Target, a predicted cysteine synthase from Clostridium kluyveri (possibly a single domain): MIEDVEEKGLINKDTVIIEPISGNTGIGLAFVAAAKRYHIIITMPESMSDERKKPLKALNVELILTPAKDGMKGAIRRAEELSFQIENSFQPQQ

Starting nanobody, numbered sequentially along the chain: QVQLVESGGGVVQAGGSLRLSCAASGSRVIRIVLAWYRQAPGNVRRLVAAINAGDGSTNYEDSVRGRFTISRDNAENTVSLQMNSLKPEDTAIYYCNVRYRRLFETEPYDSWGQGTQVTVSS

In silico complex, binder last:
């Protein structure tokens, strides 16, 4: 996905990638984007296990925790809000 | 980091309308609040209207509620103030303001426009 978007010219070095983490499905994309040195923001519920939070913190990804009561819908909503707050951003399609 | 370009001020008769616009651009920042302030001669700068950059919620000074509307256009990264039913007491320099933070930082910053004069004559 990230390589395809790069090849199509949909993102550049100034683009901020925004990814809500939904269980295991988004974590791999977050690691690839971080490894390629893209600026990336991850939104996730604060209730997610430390097992999922620790690898992201070790990579110095910008992590935004959302209220546990709002679940994954809260993380997704925050990612959408961030897309309005940041001039040059991209949300990977799933 | 955030650059602001204001427009739309001028002279208008009481009861008239003006639309102020502010282009707010900057990369790798998270805009928090977009706002308009005003400063009348001899007074301090005071908030007129604000819009939350994330959820779009708005806040207005009591004296302009119902007459002024703050809005934003995400595609053009602009914030606007539609001013209707203008009164002489609305005469002031109007300033665009953006509160933002940088990635990996928690401390907010403010950027200000240079101001645009609005004059409402009787």
């Amino acid at each position: 996905m990230i390589e395809d978007v790069e090849e199509k010219g949909l993102i550049n070095k100034d683009t901020v990638i925004i990814e809500p983490i939904s269980g295991n499905t988004g974590i791999g994309l977050a690691f690839v984007a971080a490894a390629k040195r893209y600026h990336i923001i991850i939104t996730m519920p604060e209730s997610m296990s430390d097992e999922r939070k620790k690898p992201l913190k070790a990579l110095n990804v910008e992590l935004i925790l959302t209220p546990a009561k709002d679940g994954m819908k809260g993380a997704i909503r925050r990612a959408e809000e961030l897309s309005f707050q940041i001039e040059n951003s991209f949300q990977p399609q799933q | 980091q955030v650059q602001l370009v204001e427009s739309g001020g001028g002279v208008v008769q009481a009861g008239g309308s003006l639309r102020l616009s502010c282009a707010a651009s900057g990369s790798r920042v998270i805009r928090i609040v977009l706002a308009w302030y005003r400063q009348a001669p001899g007074n301090v700068r005071r908030l007129v209207a604000a819009i939350n950059a994330g959820d779009g919620s708005t806040n207005y000074e009591d004296s302009v509620r119902g007459r002024f509307t703050i809005s934003r256009d995400n595609a053009e990264n602009t914030v606007s103030l539609q001013m209707n039913s203008l009164k002489p007491e609305d005469t002031a320099i109007y300033y665009c303001n953006v509160r933002y933070r940088r990635l990996f930082e928690t401390e907010p910053y403010d950027s200000w426009g240079q101001g645009t004069q609005v004059t409402v004559s009787s």

All structures and binding effects here were computed rather than measured, and experiments might disagree.

## Mutant 1: V29H, D55W

In the starting design, the initial reference, V29 of CDR1 grazed target Q85 and I86, and D55 of CDR2 lay near the like-charged target E81. Substituting both ranked far worse. The model could not place the mutant reliably, so any benefit of removing the repulsion was perhaps outweighed by the bulk of the new rings.

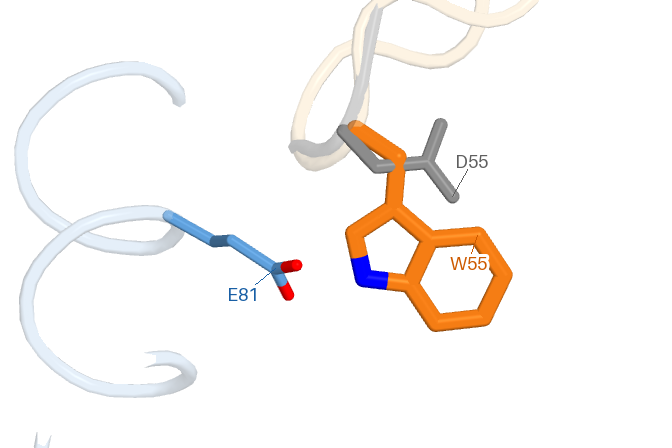
D55W near target E81, overlaid on the reference pose, with the old side chain gray, the new one orange and target residues blue. Each close-up shows one of several predicted models, with close polar atoms joined by dashes; the text goes by what most predictions agree on, which may be fewer bonds.

## Mutant 2: I32T, R101H, F104D

I32 of CDR1 brushed target Q85. In CDR3, R101 formed a salt bridge with target E62, while F104 lay against target N60, V61 and E62 and hydrogen-bonded to E62 through its backbone. The mutant was predicted to bind more weakly. T32 remained peripheral, H101 held no stable contact, and D104 brought negative charge close to E62. Binder R28 also lost target H39, and L103 lost target I41. Trading attraction to E62 for repulsion probably contributed.

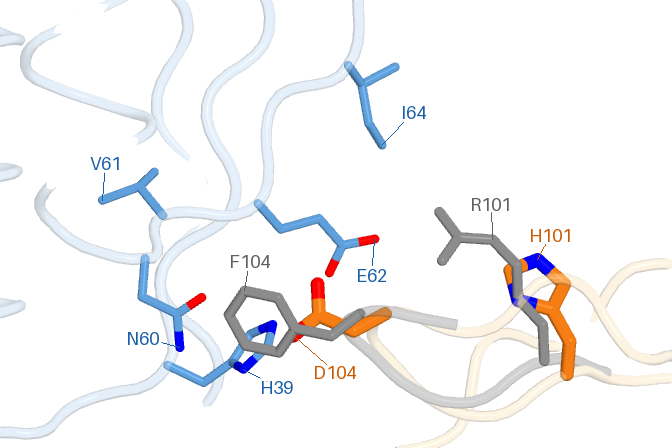
F104D and R101H with target H39, N60, V61, E62 and I64.

## Mutant 3: R101I

Here R101, the salt-bridge partner of target E62, was replaced alone. The predicted loss was large, and no dependable complex emerged. Isoleucine has neither the charge nor the reach of arginine, suggesting that this ion pair helped anchor CDR3.

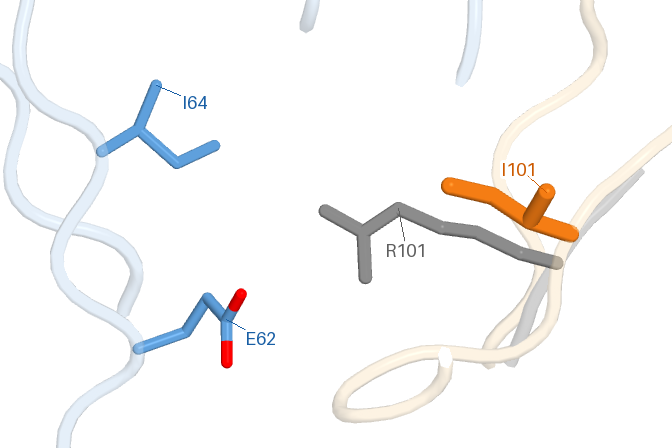
R101I overlaid on the reference pose, with target E62 and I64.

## Mutant 4: R31K, F104M

R31 of CDR1 hydrogen-bonded to target Q85 through both backbone and side chain, and F104 covered target N60 to E62. This mutant ranked better and became the reference. K31 kept the backbone bonds and rested against Q85 in place of the side-chain bond, while M104 preserved the contacts of phenylalanine. Flexible methionine may have fitted that surface more easily, but neither substitution was tested alone.

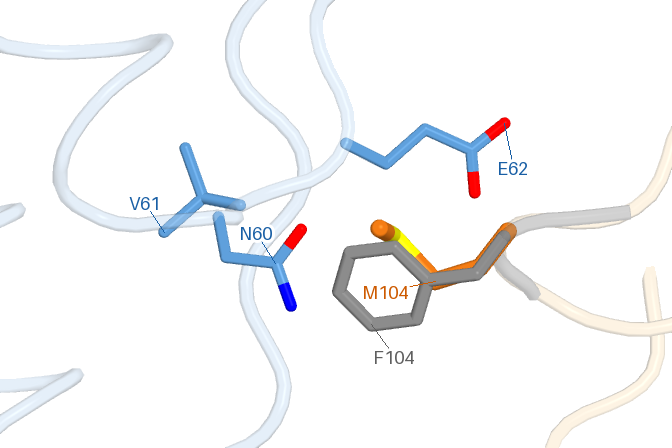
F104M with target N60, V61 and E62.

## Mutant 5: V29N

Binder V29 made only glancing contact with target Q85 and I86. With asparagine there, the design was less likely to bind, by the model. N29 was equally marginal, and framework R72 gained a hydrogen bond to the backbone of target F84. These contacts did not explain the loss; valine may have supported the shape of CDR1.

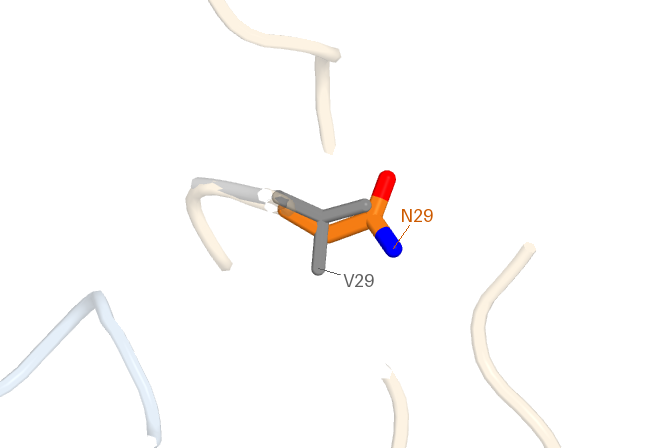
V29N, with no target residue close enough to be drawn.

## Mutant 6: G54D, M104R

G54 of CDR2 skimmed the target helix at E81, F84 and Q85, and M104 lay along target N60 to E62. The pair was predicted to be harmful. D54 pressed against E81 and Q85, placing like charges together. R104 added a hydrogen bond to the N60 backbone but lost V61, and the binder's R72 bond to target F84 reappeared. Either repulsion or lost nonpolar contact could have been responsible.

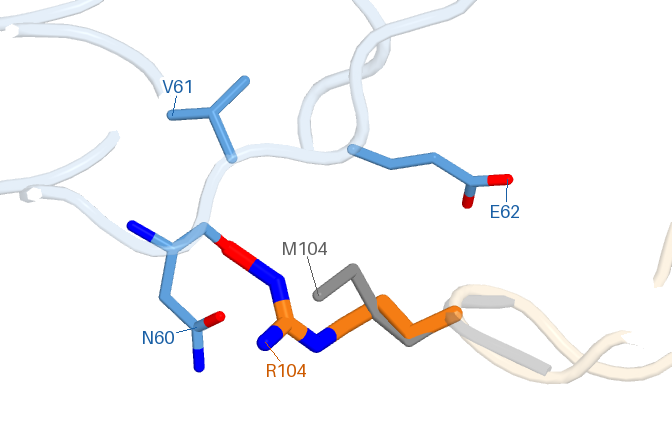
M104R with target N60, V61 and E62.

## Mutant 7: V29F, M104I

V29 sat at the fringe of target Q85 and I86, whereas M104 made close contact with target N60, V61 and E62. Predicted binding fell sharply, and the binder's position became uncertain. Both substitutions were nonpolar, so shape was a likelier cause than polarity: phenylalanine may have crowded CDR1, or branched isoleucine may have fitted poorly at 104.

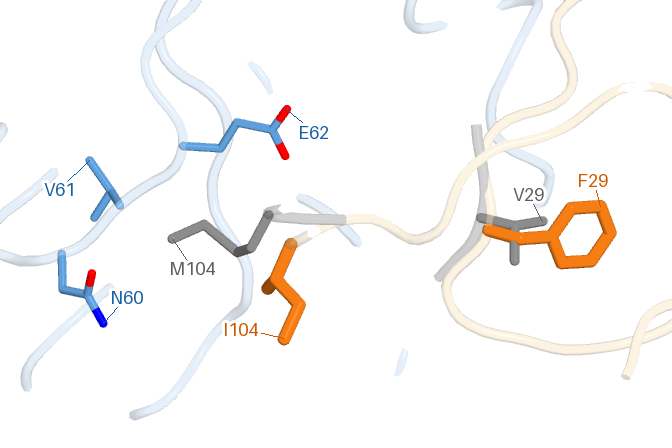
M104I and V29F overlaid on the reference pose, with target N60, V61 and E62.

## Mutant 8: R28K

In the reference, R28 of CDR1 formed a salt bridge with target D14 and leaned on target H39. Lysine was predicted to be harmless, ranking about the same, and the reference was unchanged. K28 kept the salt bridge, lay against both residues and hydrogen-bonded to H39. One long, positive side chain apparently served as well as the other.

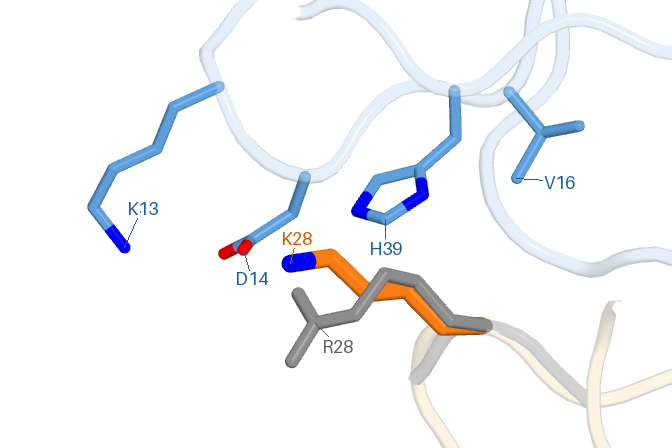
R28K with target K13, D14, V16 and H39.

## Mutant 9: G54Y

Binder G54, which only just reached target E81, F84 and Q85, was changed to tyrosine. The result ranked far worse. Y54 lay against E81 and Q85, and binder R72 again bonded to the F84 backbone. Added contact was therefore not enough, possibly because the ring was too large for the space beside the helix.

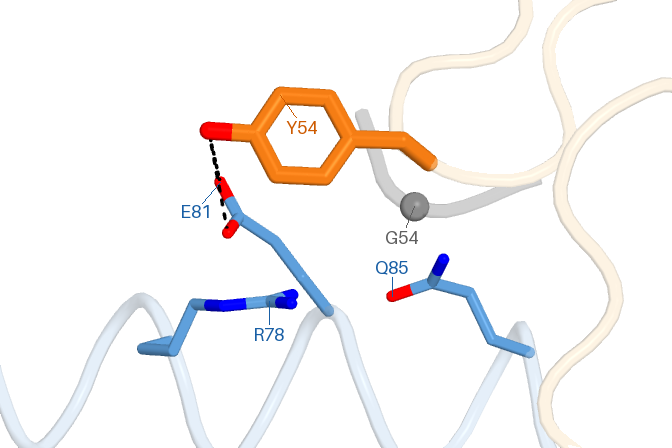
G54Y with target R78, E81 and Q85.

## Mutant 10: R28I, K31Q, G54N

R28 engaged target D14 and H39, K31 held target Q85 through backbone hydrogen bonds and close contact, and G54 bordered the same helix. Together the substitutions gave a large predicted loss. With no trustworthy complex to inspect, the cause could not be assigned to any one of them.

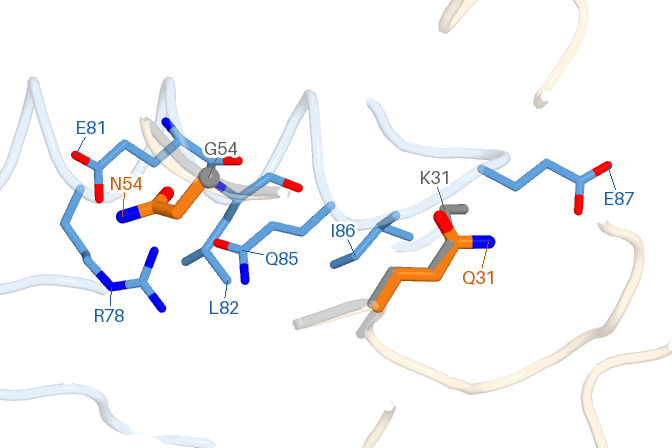
G54N and K31Q overlaid on the reference pose, with target R78, E81, L82 and Q85 to E87.

## Mutant 11: G54A, R99E, L103I

G54 lightly touched the target helix. In CDR3, R99 had no lasting target contact, and L103 rested on target V16, H39 and I41. The mutant was predicted to bind more tightly and was adopted as the reference. A54 nestled against target E81 and Q85, E99 still had no steady partner, and I103 contacted V16, I41 and E62. A methyl group may have filled space where aspartate and tyrosine fitted poorly, although the gain belonged to the substitutions as a set.

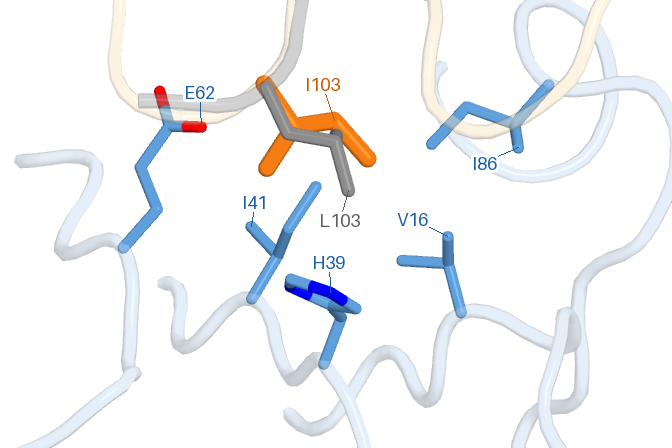
L103I with target V16, H39, I41, E62 and I86.

## Mutant 12: G26P, A53E, R101P

The backbone of G26 in CDR1 hydrogen-bonded to target E87, A53 of CDR2 grazed target E81, F84 and Q85, and R101 paired with target E62. This design was far less likely to bind, by the model, which found no convincing placement. Proline lacks a backbone NH and restricts loop shape, and E53 could have repelled E81. Losing the R101 salt bridge might itself have sufficed, as in mutant 3.

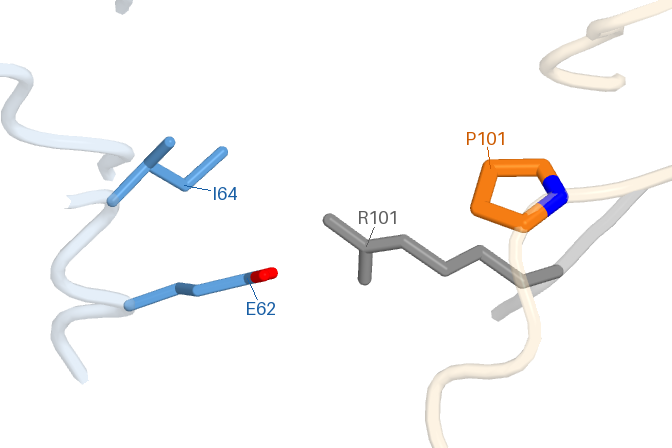
R101P overlaid on the reference pose, with target E62 and I64.

## Mutant 13: R28L

Binder R28 now had a salt bridge to target D14 and both a hydrogen bond and close contact with target H39. Leucine gave a predicted gain, making this mutant the reference. L28 lay against D14 and H39 without either polar bond, while binder I103 lost target I41 and E62. Positive charge was thus dispensable at 28; leucine may have covered the same surface at a lower cost in desolvation and flexibility.

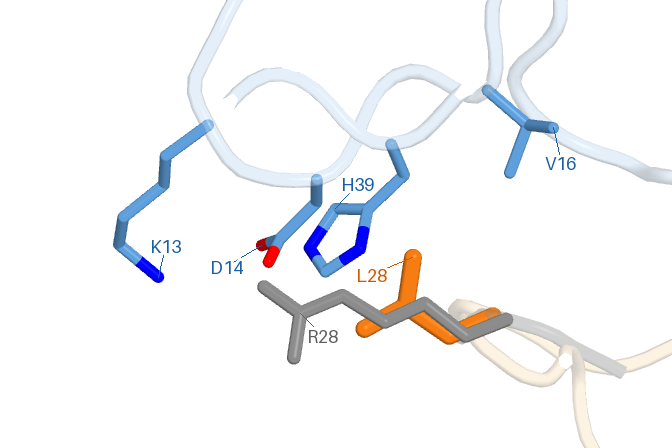
R28L with target K13, D14, V16 and H39.

## Mutant 14: L28E

L28, resting on target D14 and H39, was exchanged for glutamate. Binding was predicted to be much weaker. E28 still touched H39, and binder I103 regained target I41, but the new carboxylate sat near D14. Repulsion was the likely cause, since the site had accepted both positive and neutral side chains.

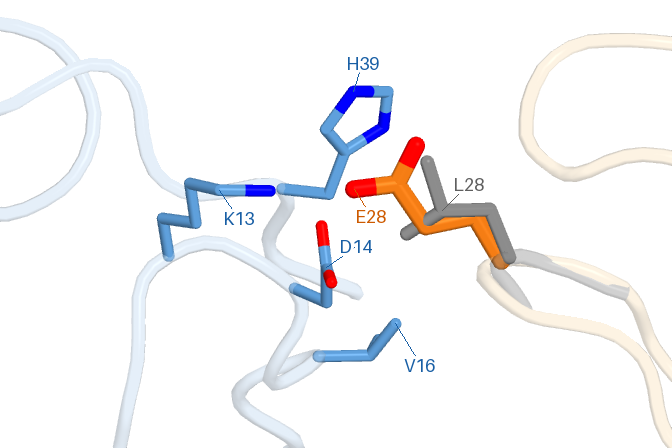
L28E with target K13, D14, V16 and H39.

## Mutant 15: L28Y, I30Y, A53L

L28 covered target D14 and H39, I30 of CDR1 sat against target L82, Q85 and I86, and A53 lay at the edge of the helix. The combination ranked far worse. Both tyrosines kept the old contacts and added hydrogen bonds, Y28 to target D14 and the K13 backbone, and Y30 to target E62. L53 stayed peripheral and binder I103 regained target I41, but framework N77 lost its hydrogen bond to target E87. The contacts did not readily explain so large a loss, though the rings may have strained CDR1.

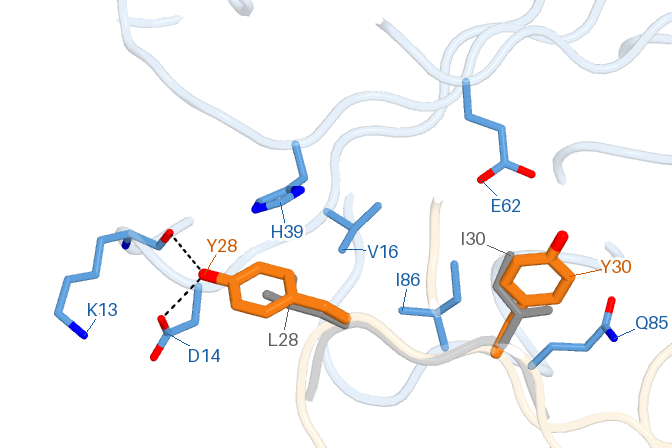
I30Y and L28Y with target K13, D14, V16, H39, E62, Q85 and I86.

## Mutant 16: G26D, L28F, I32E

Within CDR1, G26 bonded to target E87 through its backbone, L28 contacted target D14 and H39, and I32 brushed target Q85. The substitutions were predicted to be very harmful, leaving the binding mode unresolved. Extra negative charge may have been unfavorable near the acidic E87 and D14, though losing glycine's flexibility or adding a ring could also have mattered.

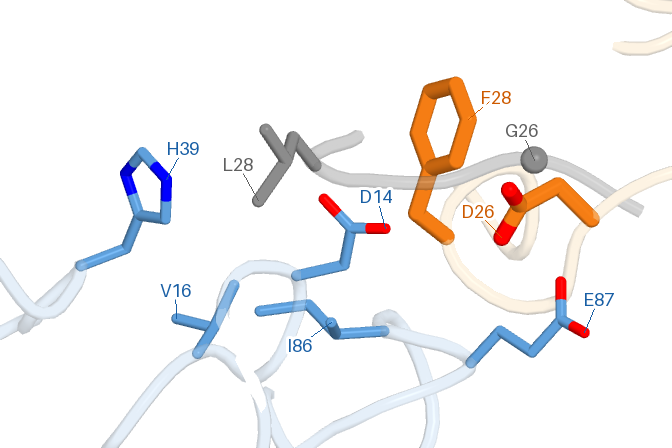
L28F and G26D overlaid on the reference pose, with target D14, V16, H39, I86 and E87.

## Mutant 17: G26N, K31L, I103R

G26 and K31 made backbone hydrogen bonds to target E87 and Q85, respectively, and I103 rested on target V16. A large predicted loss followed, with no reliable docking arrangement. Arginine would have put a charge against nonpolar V16, but the CDR1 substitutions might equally have disturbed the backbone bonds.

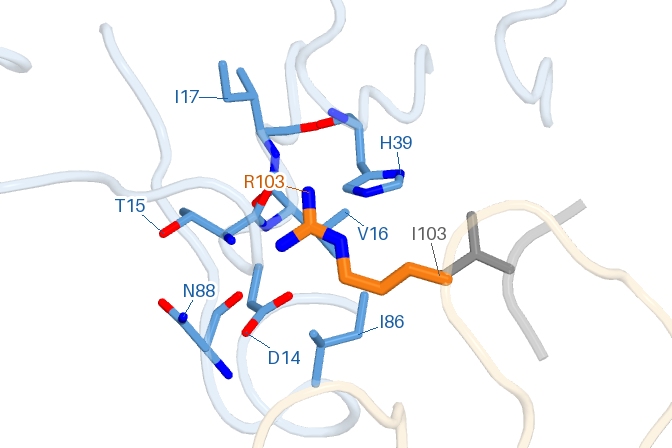
I103R overlaid on the reference pose, with target D14 to I17, H39, I86 and N88.

## Mutant 18: S27T, L28I, I103R

S27 of CDR1 just reached target D14, L28 lay against target D14 and H39, and I103 contacted target V16. This mutant ranked far worse and could not be positioned with confidence. Sharing I103R with mutant 17 made that substitution a suspect, but isoleucine at 28 had also appeared in mutant 10, and neither was isolated.

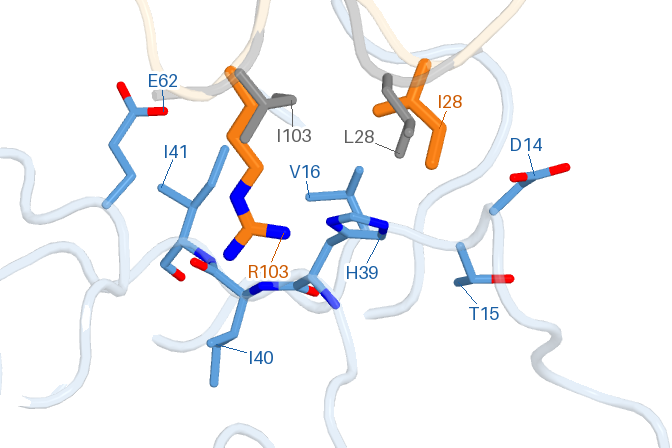
L28I and I103R overlaid on the reference pose, with target D14 to V16, H39 to I41 and E62.

## Final design and target preferences

The best design was mutant 13, which carried R28L, R31K, G54A, R99E, L103I and F104M. It ranked far better than the start, and its interface was predicted with confidence.

Final sequence: QVQLVESGGGVVQAGGSLRLSCAASGSLVIKIVLAWYRQAPGNVRRLVAAINAADGSTNYEDSVRGRFTISRDNAENTVSLQMNSLKPEDTAIYYCNVEYRRIMETEPYDSWGQGTQVTVSS

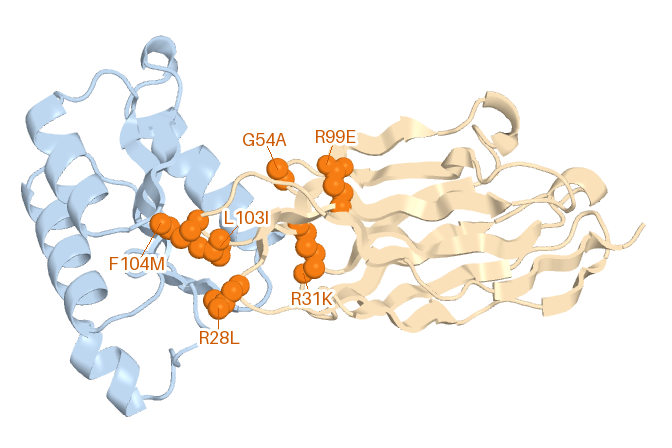
The final complex, with the target pale blue, the binder pale orange and side chains differing from the start as orange spheres.

The predictions favored a binder that held target E81 to E87 with CDR1, CDR2 and nearby framework residues. The backbones of G26 and K31 bonded to target E87 and Q85, I30 covered target L82, Q85 and I86, and framework R72 and N77 bonded to target F84 and E87. At binder position 28, facing target D14 and H39, leucine ranked above arginine, which lysine had matched. Position 54 appeared to suit a small residue, alanine or glycine, and position 29 was best left as valine.

In CDR3, the predictions favored arginine at 101 for the salt bridge to target E62, leucine or isoleucine at 103 against target V16, and methionine or phenylalanine at 104 along target N60 to E62. The preferences at 103 and 104 rested only on combined substitutions.

The model disfavored replacing R101, adding bulk at 54 and placing acidic side chains near target D14, E62 or E81, with the evidence clearest for D14. New aromatic residues in CDR1 and arginine at 103 occurred only in poorly ranked combinations. Extra hydrogen bonds did not by themselves signal tighter predicted binding.